# Minibinder design against SecB

The target is the preprotein translocase subunit SecB from Coriobacteriia.

Target sequence: MTEITMIAPIQLDDLLLVKSSFQIADSPASKMTQKLGLDFTVRQLESEGGEGLVSLSLTVDTSLVDRENDDEEKLSASVEVVVSAHASLSPDITKEQAEEYLLSNALSMAYGHAKTCIMTVTGLSPAGPVMIPAILPLDIARDYLRKRAGEAKE

Starting binder: RRTAAAEASDLAFEYLKRRYPDRPFDDDEELTIYRIYAALDPDTGAWVAPSGYFDADDEDDLDEFDEEFEELDRRIR

Folding the sequences together gives this model.
């Protein structure tokens, strides 16, 4: 038994950038807003037989939009990244609520990877480094599992 | 009907299958895409989001997602 554990007992098998795209459009503005889209799919989430596994794909897209005056909206910049994450519980570890634990950690790591990629790709551009907001991976994982359970009930 | 996000997810999965050829991934599962979105309010500096997620499997949910996104867009103007 470990007295103190500050590192999650999760083996990160892969954390991969699968796609990135970045586009600058007509420019610059005095008043800009930012939009964020976050899509994910879960390809594997298992916690049976002494194994805990998660595989997911996360797409993060974000755009800067100029709304200077009036009725015209102009796209200033857009970024899309796709990240693949695959992780497992460390051998011989049993974890209560393992699916929630695995999913929330995998989402957190995939989103962090996407954030780093977005900042890197945009960093020298006229738009400057683009930031995306903090998320609540545990709350997202809980909502996913609640929705999945509701679909199973019919 | 498939979205760009669904196509990107499939590409990532095909890469994982090549990367781990001995793992028994289940290819036959129906793909469900969970979507959230948010926008930064330029007047307050706060991120604003609608509640909940949208299921991209359903064409009606996709239409609702587009409507919710447009409504969020109007609110932050």

All structures and binding outcomes here are computed predictions, and none has been checked by experiment.

## 1. T32->S

With T32->S, predicted affinity was about the same, so the starting design remained the incumbent. Threonine and serine alike only grazed target F40 and T41 from the binder's first strand, suggesting that the methyl group contributed little in this pose.

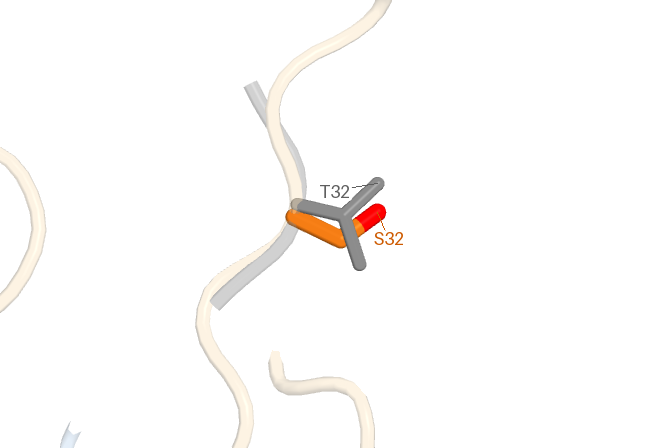
T32->S, with no target residue near enough to draw; close-ups show the old side chain in gray, the new in orange and target residues in blue. Dashes in these pictures mark polar contacts in a single prediction; the text follows the consensus of the predictions, so the two can differ.

## 2. L31->P

L31->P left predicted affinity essentially unchanged and was not kept. Proline rested against target T41 and R43 just as leucine had, so this binder loop apparently accepted a smaller, more rigid nonpolar residue.

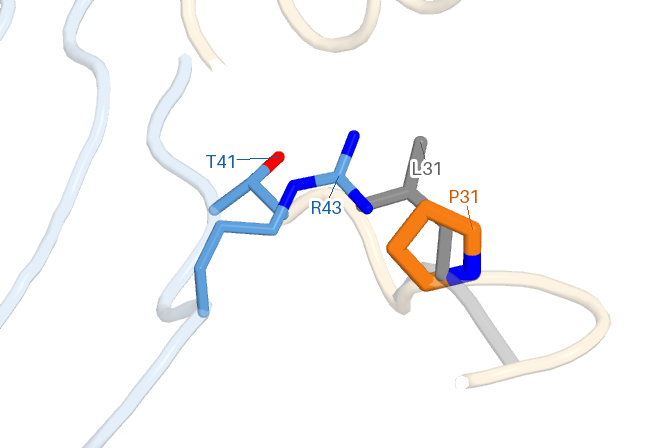
L31->P beside target T41 and R43.

## 3. A12->F, L31->A, E68->F, D73->F

Combining A12->F, L31->A, E68->F and D73->F lowered predicted affinity, and the incumbent stayed. The variant could not be placed reliably on the target. Previously, binder A12 had touched target V18, binder L31 had lain against target T41 and R43, and binder D73 had formed a salt bridge with target R67; binder E68 had no stable partner. Crowding or lost contacts could be responsible, but no edit can be singled out.

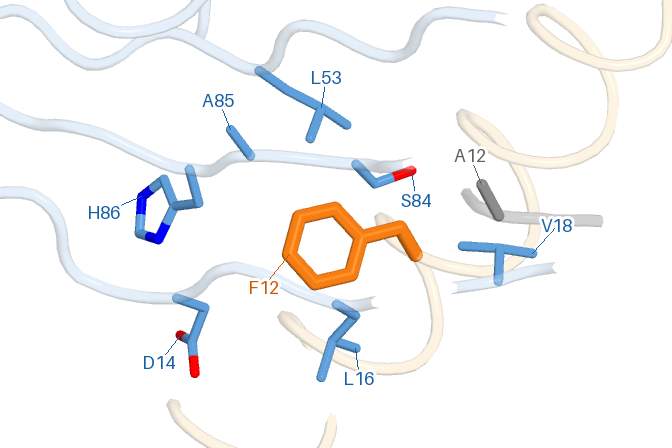
A12->F among target residues including L16, V18, L53, S84 and H86.

## 4. A12->D

Predicted affinity held level with A12->D, which was set aside. On the binder's first helix, aspartate traded alanine's contact with target V18 for hydrogen bonds to target S55 and S84. Binder Y20 and R23 meanwhile lost hydrogen bonds to target D14 and H86, respectively, so gains and losses may have cancelled.

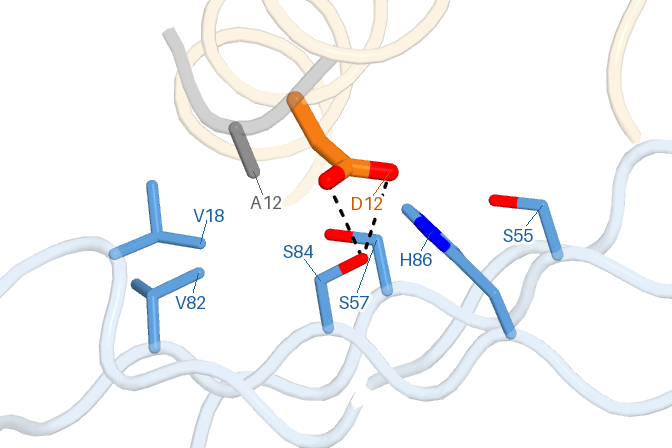
A12->D near target V18, S55 and S84.

## 5. R35->Q, Y37->L, F69->Y, I76->A

The variant carrying R35->Q, Y37->L, F69->Y and I76->A roughly matched the incumbent in predicted affinity and did not replace it. Binder Q35 still touched target D39 but lacked arginine's salt bridge. Binder L37 remained marginal, and Y69 kept the contact with target K35. In a shifted pose, binder position 76 exchanged packing against target R67 for a backbone hydrogen bond to target K31. The salt bridge seemed dispensable in this combination.

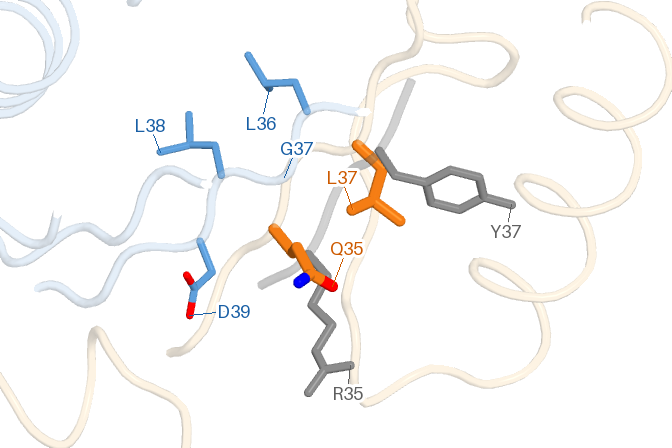
R35->Q and Y37->L along target L36, G37, L38 and D39.

## 6. A8->H

A8->H made predicted affinity much lower and was discarded. Alanine on the binder's first helix had sat against target V82, whereas the histidine variant had no dependable pose. The likely explanation is that a bulky, polar ring did not fit where the helix lay close to the target's sheet.

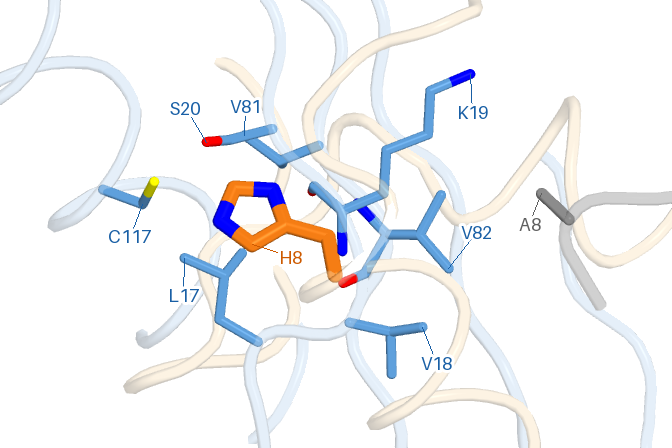
A8->H laid onto the earlier pose, near target V18, S20 and V82.

## 7. Y34->I

Y34->I made no appreciable difference to predicted affinity, and the incumbent stood. Isoleucine preserved both the backbone pairing with target F40 and the packing against target F40 and Y144. This suggests that a hydrophobic side chain could serve here without a ring or a hydroxyl.

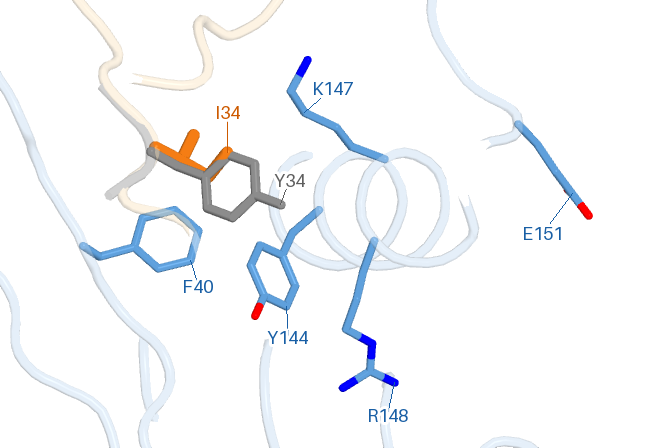
Y34->I beside target F40, Y144 and K147.

## 8. F13->H, R23->V

Together, F13->H and R23->V gave similar predicted affinity and were not carried forward. Binder H13 lay against target R43 as phenylalanine had. In the binder's loop, V23 gave up a salt bridge to target D13 and a hydrogen bond to target H86, touching target L53 instead. A nonpolar contact may have compensated for the polar ones.

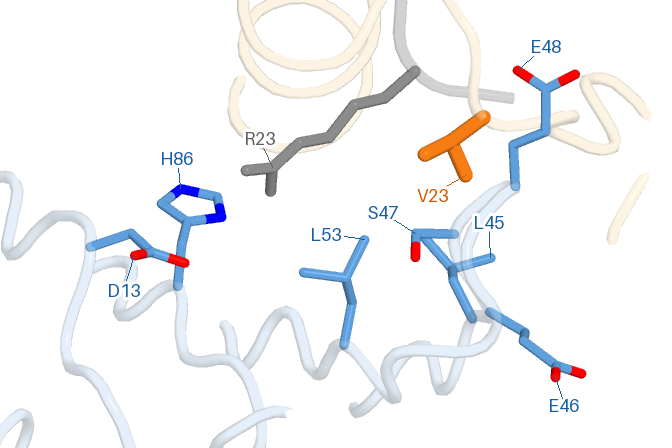
R23->V near target D13, L53 and H86.

## 9. S9->T, F13->L, R19->I, D41->V

Predicted affinity fell sharply with S9->T, F13->L, R19->I and D41->V, leaving the incumbent in place. No reliable pose emerged. In the incumbent, binder S9 hydrogen-bonded to target T41 and R43, binder F13 leaned on target R43, and binder R19 paired with target D14; binder D41 had no lasting contact. Disturbing three contact residues on one helix may have unseated it, though their separate effects are unknown.

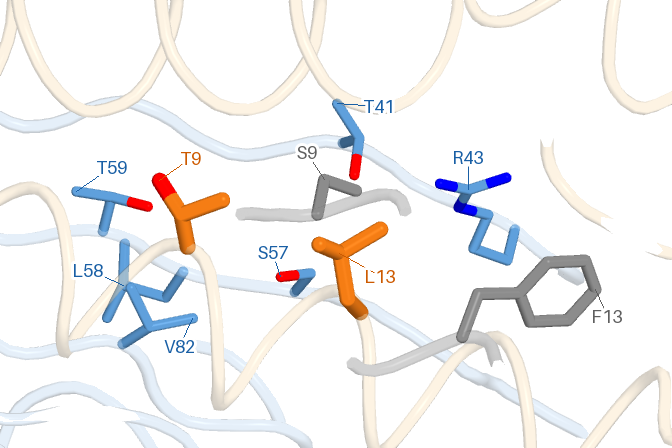
S9->T and F13->L laid onto the earlier pose, near target T41, R43 and S57.

## 10. A12->V

A12->V raised predicted affinity, and this variant became the incumbent. Where alanine had touched target V18, valine reached target L16, L53 and S84. The pose shifted, bringing binder A8 onto target V18 and binder A5 onto target F40 and L56. A modest nonpolar addition probably seated the helix better on this partly hydrophobic patch, where aspartate had brought no net gain.

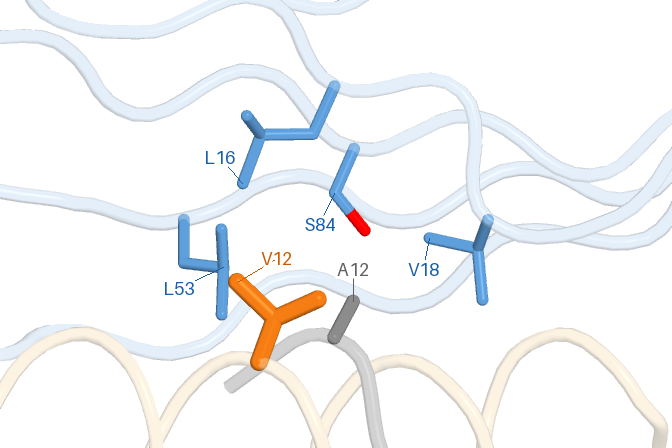
A12->V with the old binder laid onto the new pose, near target L16, V18, L53 and S84.

## 11. Y34->F, Y37->R

With Y34->F and Y37->R, predicted affinity was much higher, and both edits entered the incumbent. Binder F34 kept tyrosine's backbone pairing and its packing against target F40 and Y144, while also reaching target L103. Losing the hydroxyl may have suited those hydrophobic neighbours.

Binder Y37 had rested on target K35. Arginine instead lay against target G37, hydrogen-bonded to the backbone of target L38 and formed a salt bridge with target D39. Binder T32 also gained a backbone hydrogen bond to target T41. Either edit, or both, could have driven the improvement.

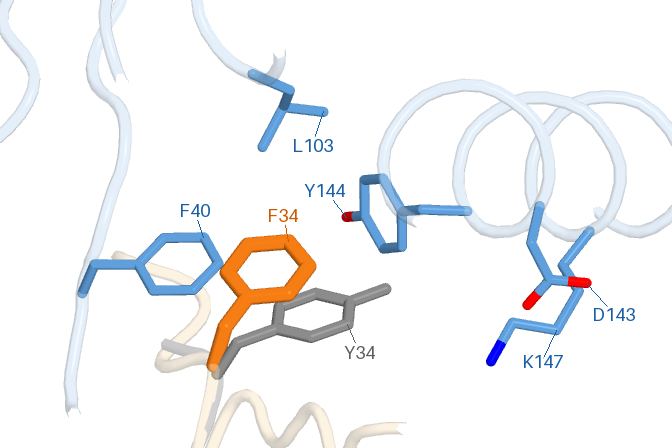
Y34->F among target F40, L103, D143, Y144 and K147.

## 12. T32->S

Applied to the new incumbent, T32->S lowered predicted affinity and was dropped. Binder T32 now made a backbone hydrogen bond to target T41 and touched target Y144. Serine kept neither contact, and the pose moved. The same edit had been neutral in variant 1, so the threonine probably mattered only once it was engaged with the target.

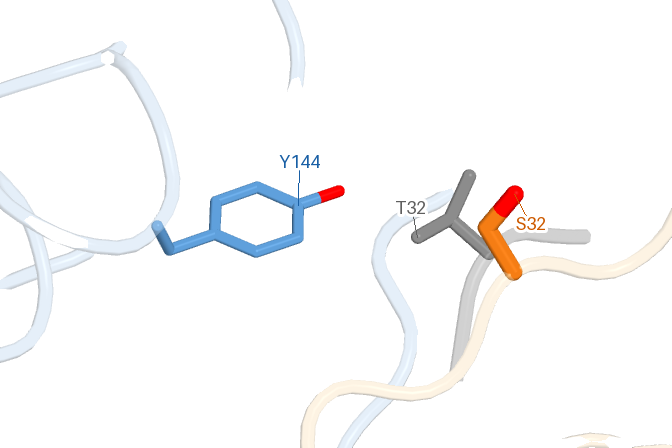
T32->S beside target Y144.

## 13. V12->A, R37->A, P50->M, R77->Q

The set V12->A, R37->A, P50->M and R77->Q gave higher predicted affinity and became the incumbent. Binder A12 retained only target L53 among valine's partners, and binder A37 lost arginine's contacts, including the salt bridge. Binder position 50 had no steady partner before or after, while Q77 lost a backbone hydrogen bond to target R67.

Elsewhere, binder Y15, Y20 and I33 gained contacts with target L16, D14 and D39, respectively. The contacts do not clearly explain the improvement, but neither V12 nor R37 was indispensable in this combination.

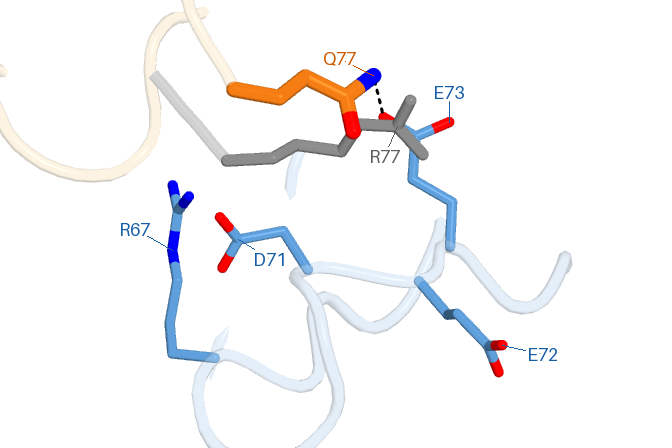
R77->Q near target R67, D71, E72 and E73.

## 14. R35->Y, I36->V, P42->L, Y53->F

A large drop in predicted affinity followed R35->Y, I36->V, P42->L and Y53->F, and none was kept. Binder Y35 lost the salt bridge to target D39, and the shorter V36 still touched target L38 but no longer reached I140. Binder L42 met target M32 and T33 in place of K31, while binder F53 kept tyrosine's packing partners and added target E151. The pose also shifted. A weaker grip along the first strand is plausible, although variant 5 had tolerated losing the same salt bridge.

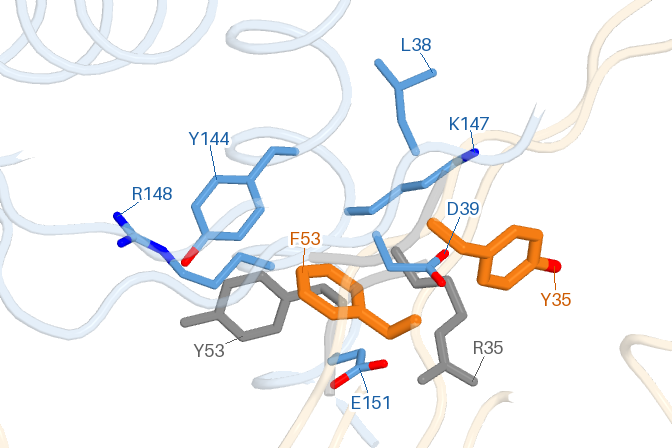
Y53->F and R35->Y with target L38, D39, Y144, K147, R148 and E151.

## 15. A39->S, Y53->W

A39->S with Y53->W produced no clear change in predicted affinity, so the incumbent was retained. Binder position 39 stayed peripheral. On the second strand, W53 kept target Y144 and K147, lost R148, reached F40 and hydrogen-bonded to D143. Binder F34 lost contact with target D143 and Y144, suggesting that the larger ring redistributed packing without improving it.

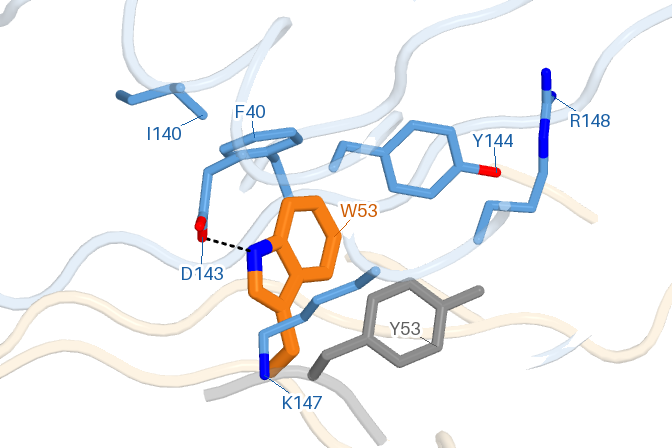
Y53->W among target F40, D143, Y144, K147 and R148.

## 16. G52->L

Predicted affinity was lower with G52->L, which was rejected. Glycine had only brushed target K147, leucine found no stable partner, and binder D26 lost its backbone pairing with target L45. The local contacts explain little; glycine may have allowed a shape in the second strand that leucine disfavored.

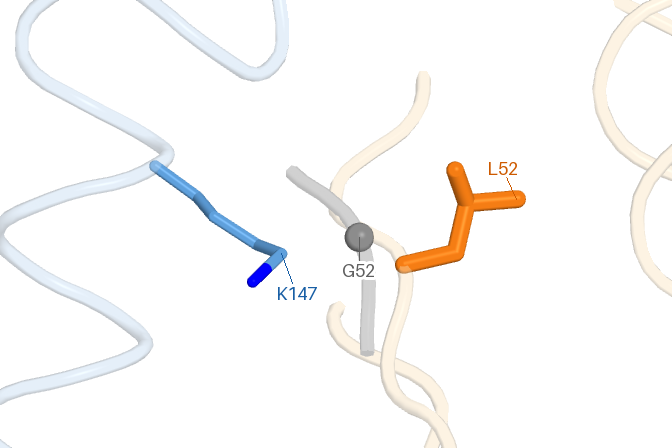
G52->L near target K147.

## 17. I33->F

I33->F also reduced predicted affinity, and isoleucine stayed. It had packed against target D39 and T41, whereas phenylalanine kept only D39. The pairing between binder D26 and target L45 disappeared again. A compact, beta-branched side chain probably fitted between the adjoining strands better than a broad ring.

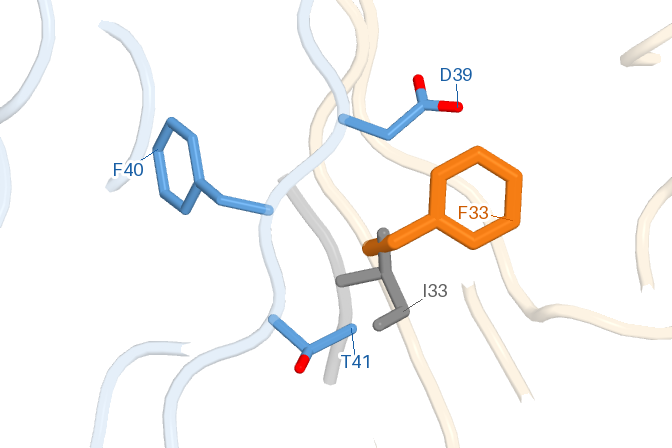
I33->F beside target D39, F40 and T41.

## 18. F25->L, D27->N, E29->R, E70->V

The edits F25->L, D27->N, E29->R and E70->V lowered predicted affinity and were not adopted. Binder F25 had packed against target L45, and binder D27 had formed a salt bridge with target R43; binder E29 and E70 had been marginal. None of the replacements held a steady contact. Removing two acids and adding an arginine near target R43 may have loosened the loop, but the edits were not separated.

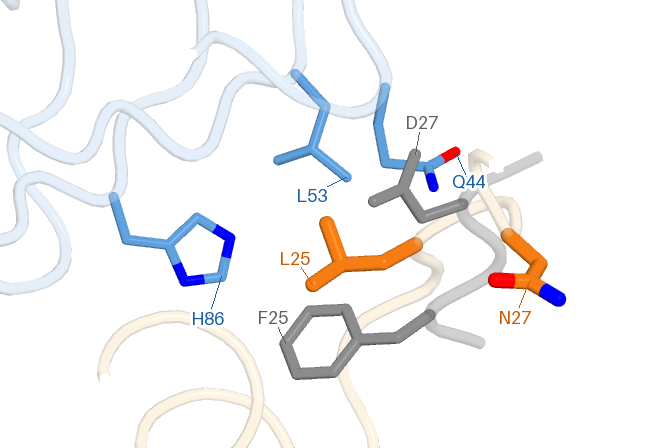
F25->L and D27->N with the old binder laid onto the new pose, near target Q44, L53 and H86.

## The resulting design

Variant 13 was the best overall, with a confidently modelled interface and much higher predicted affinity than the start. It differed from the starting binder by Y34->F, Y37->A, P50->M and R77->Q, with position 12 back at alanine.

Final binder: RRTAAAEASDLAFEYLKRRYPDRPFDDDEELTIFRIAAALDPDTGAWVAMSGYFDADDEDDLDEFDEEFEELDRRIQ

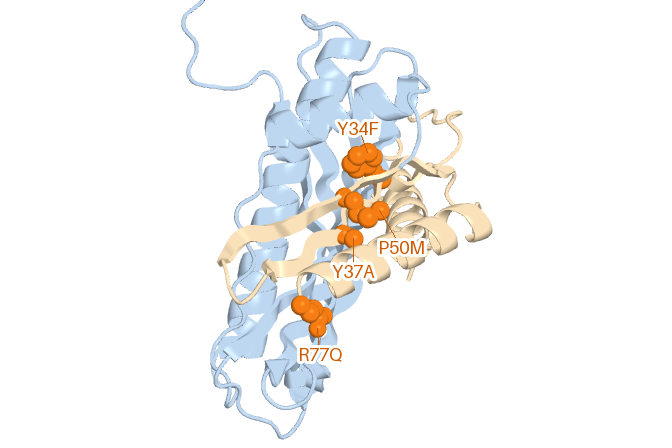
The final complex, with the target in pale blue, the binder in pale orange and side chains that differ from the start as orange spheres.

## What this target wants from a binder

The predictions favored a binder strand paired along the target's sheet edge, with binder positions 34, 36, 38 and 40 bonding through the backbone to target F40, L38, L36 and Q34. Hydrophobic side chains supported that pairing: isoleucine at 33, phenylalanine at 34 against target F40 and Y144, and isoleucine at 36 against target L38 and I140. An aromatic residue at binder 53 covered target Y144 and K147.

On the binder's first helix, the predictions favored small residues facing the sheet, with alanine at 8 and alanine or valine at 12. Target R43 was surrounded by binder S9, F13 and the acidic D10 and D27, an arrangement worth preserving, although those residues were changed only in groups or not at all.

The single edits to avoid, by predicted affinity, were histidine at binder 8, phenylalanine at 33, leucine at 52 and serine at 32 once the threonine had engaged the target. New polar contacts did not reliably help, and an edit that was neutral in one pose could be costly in another.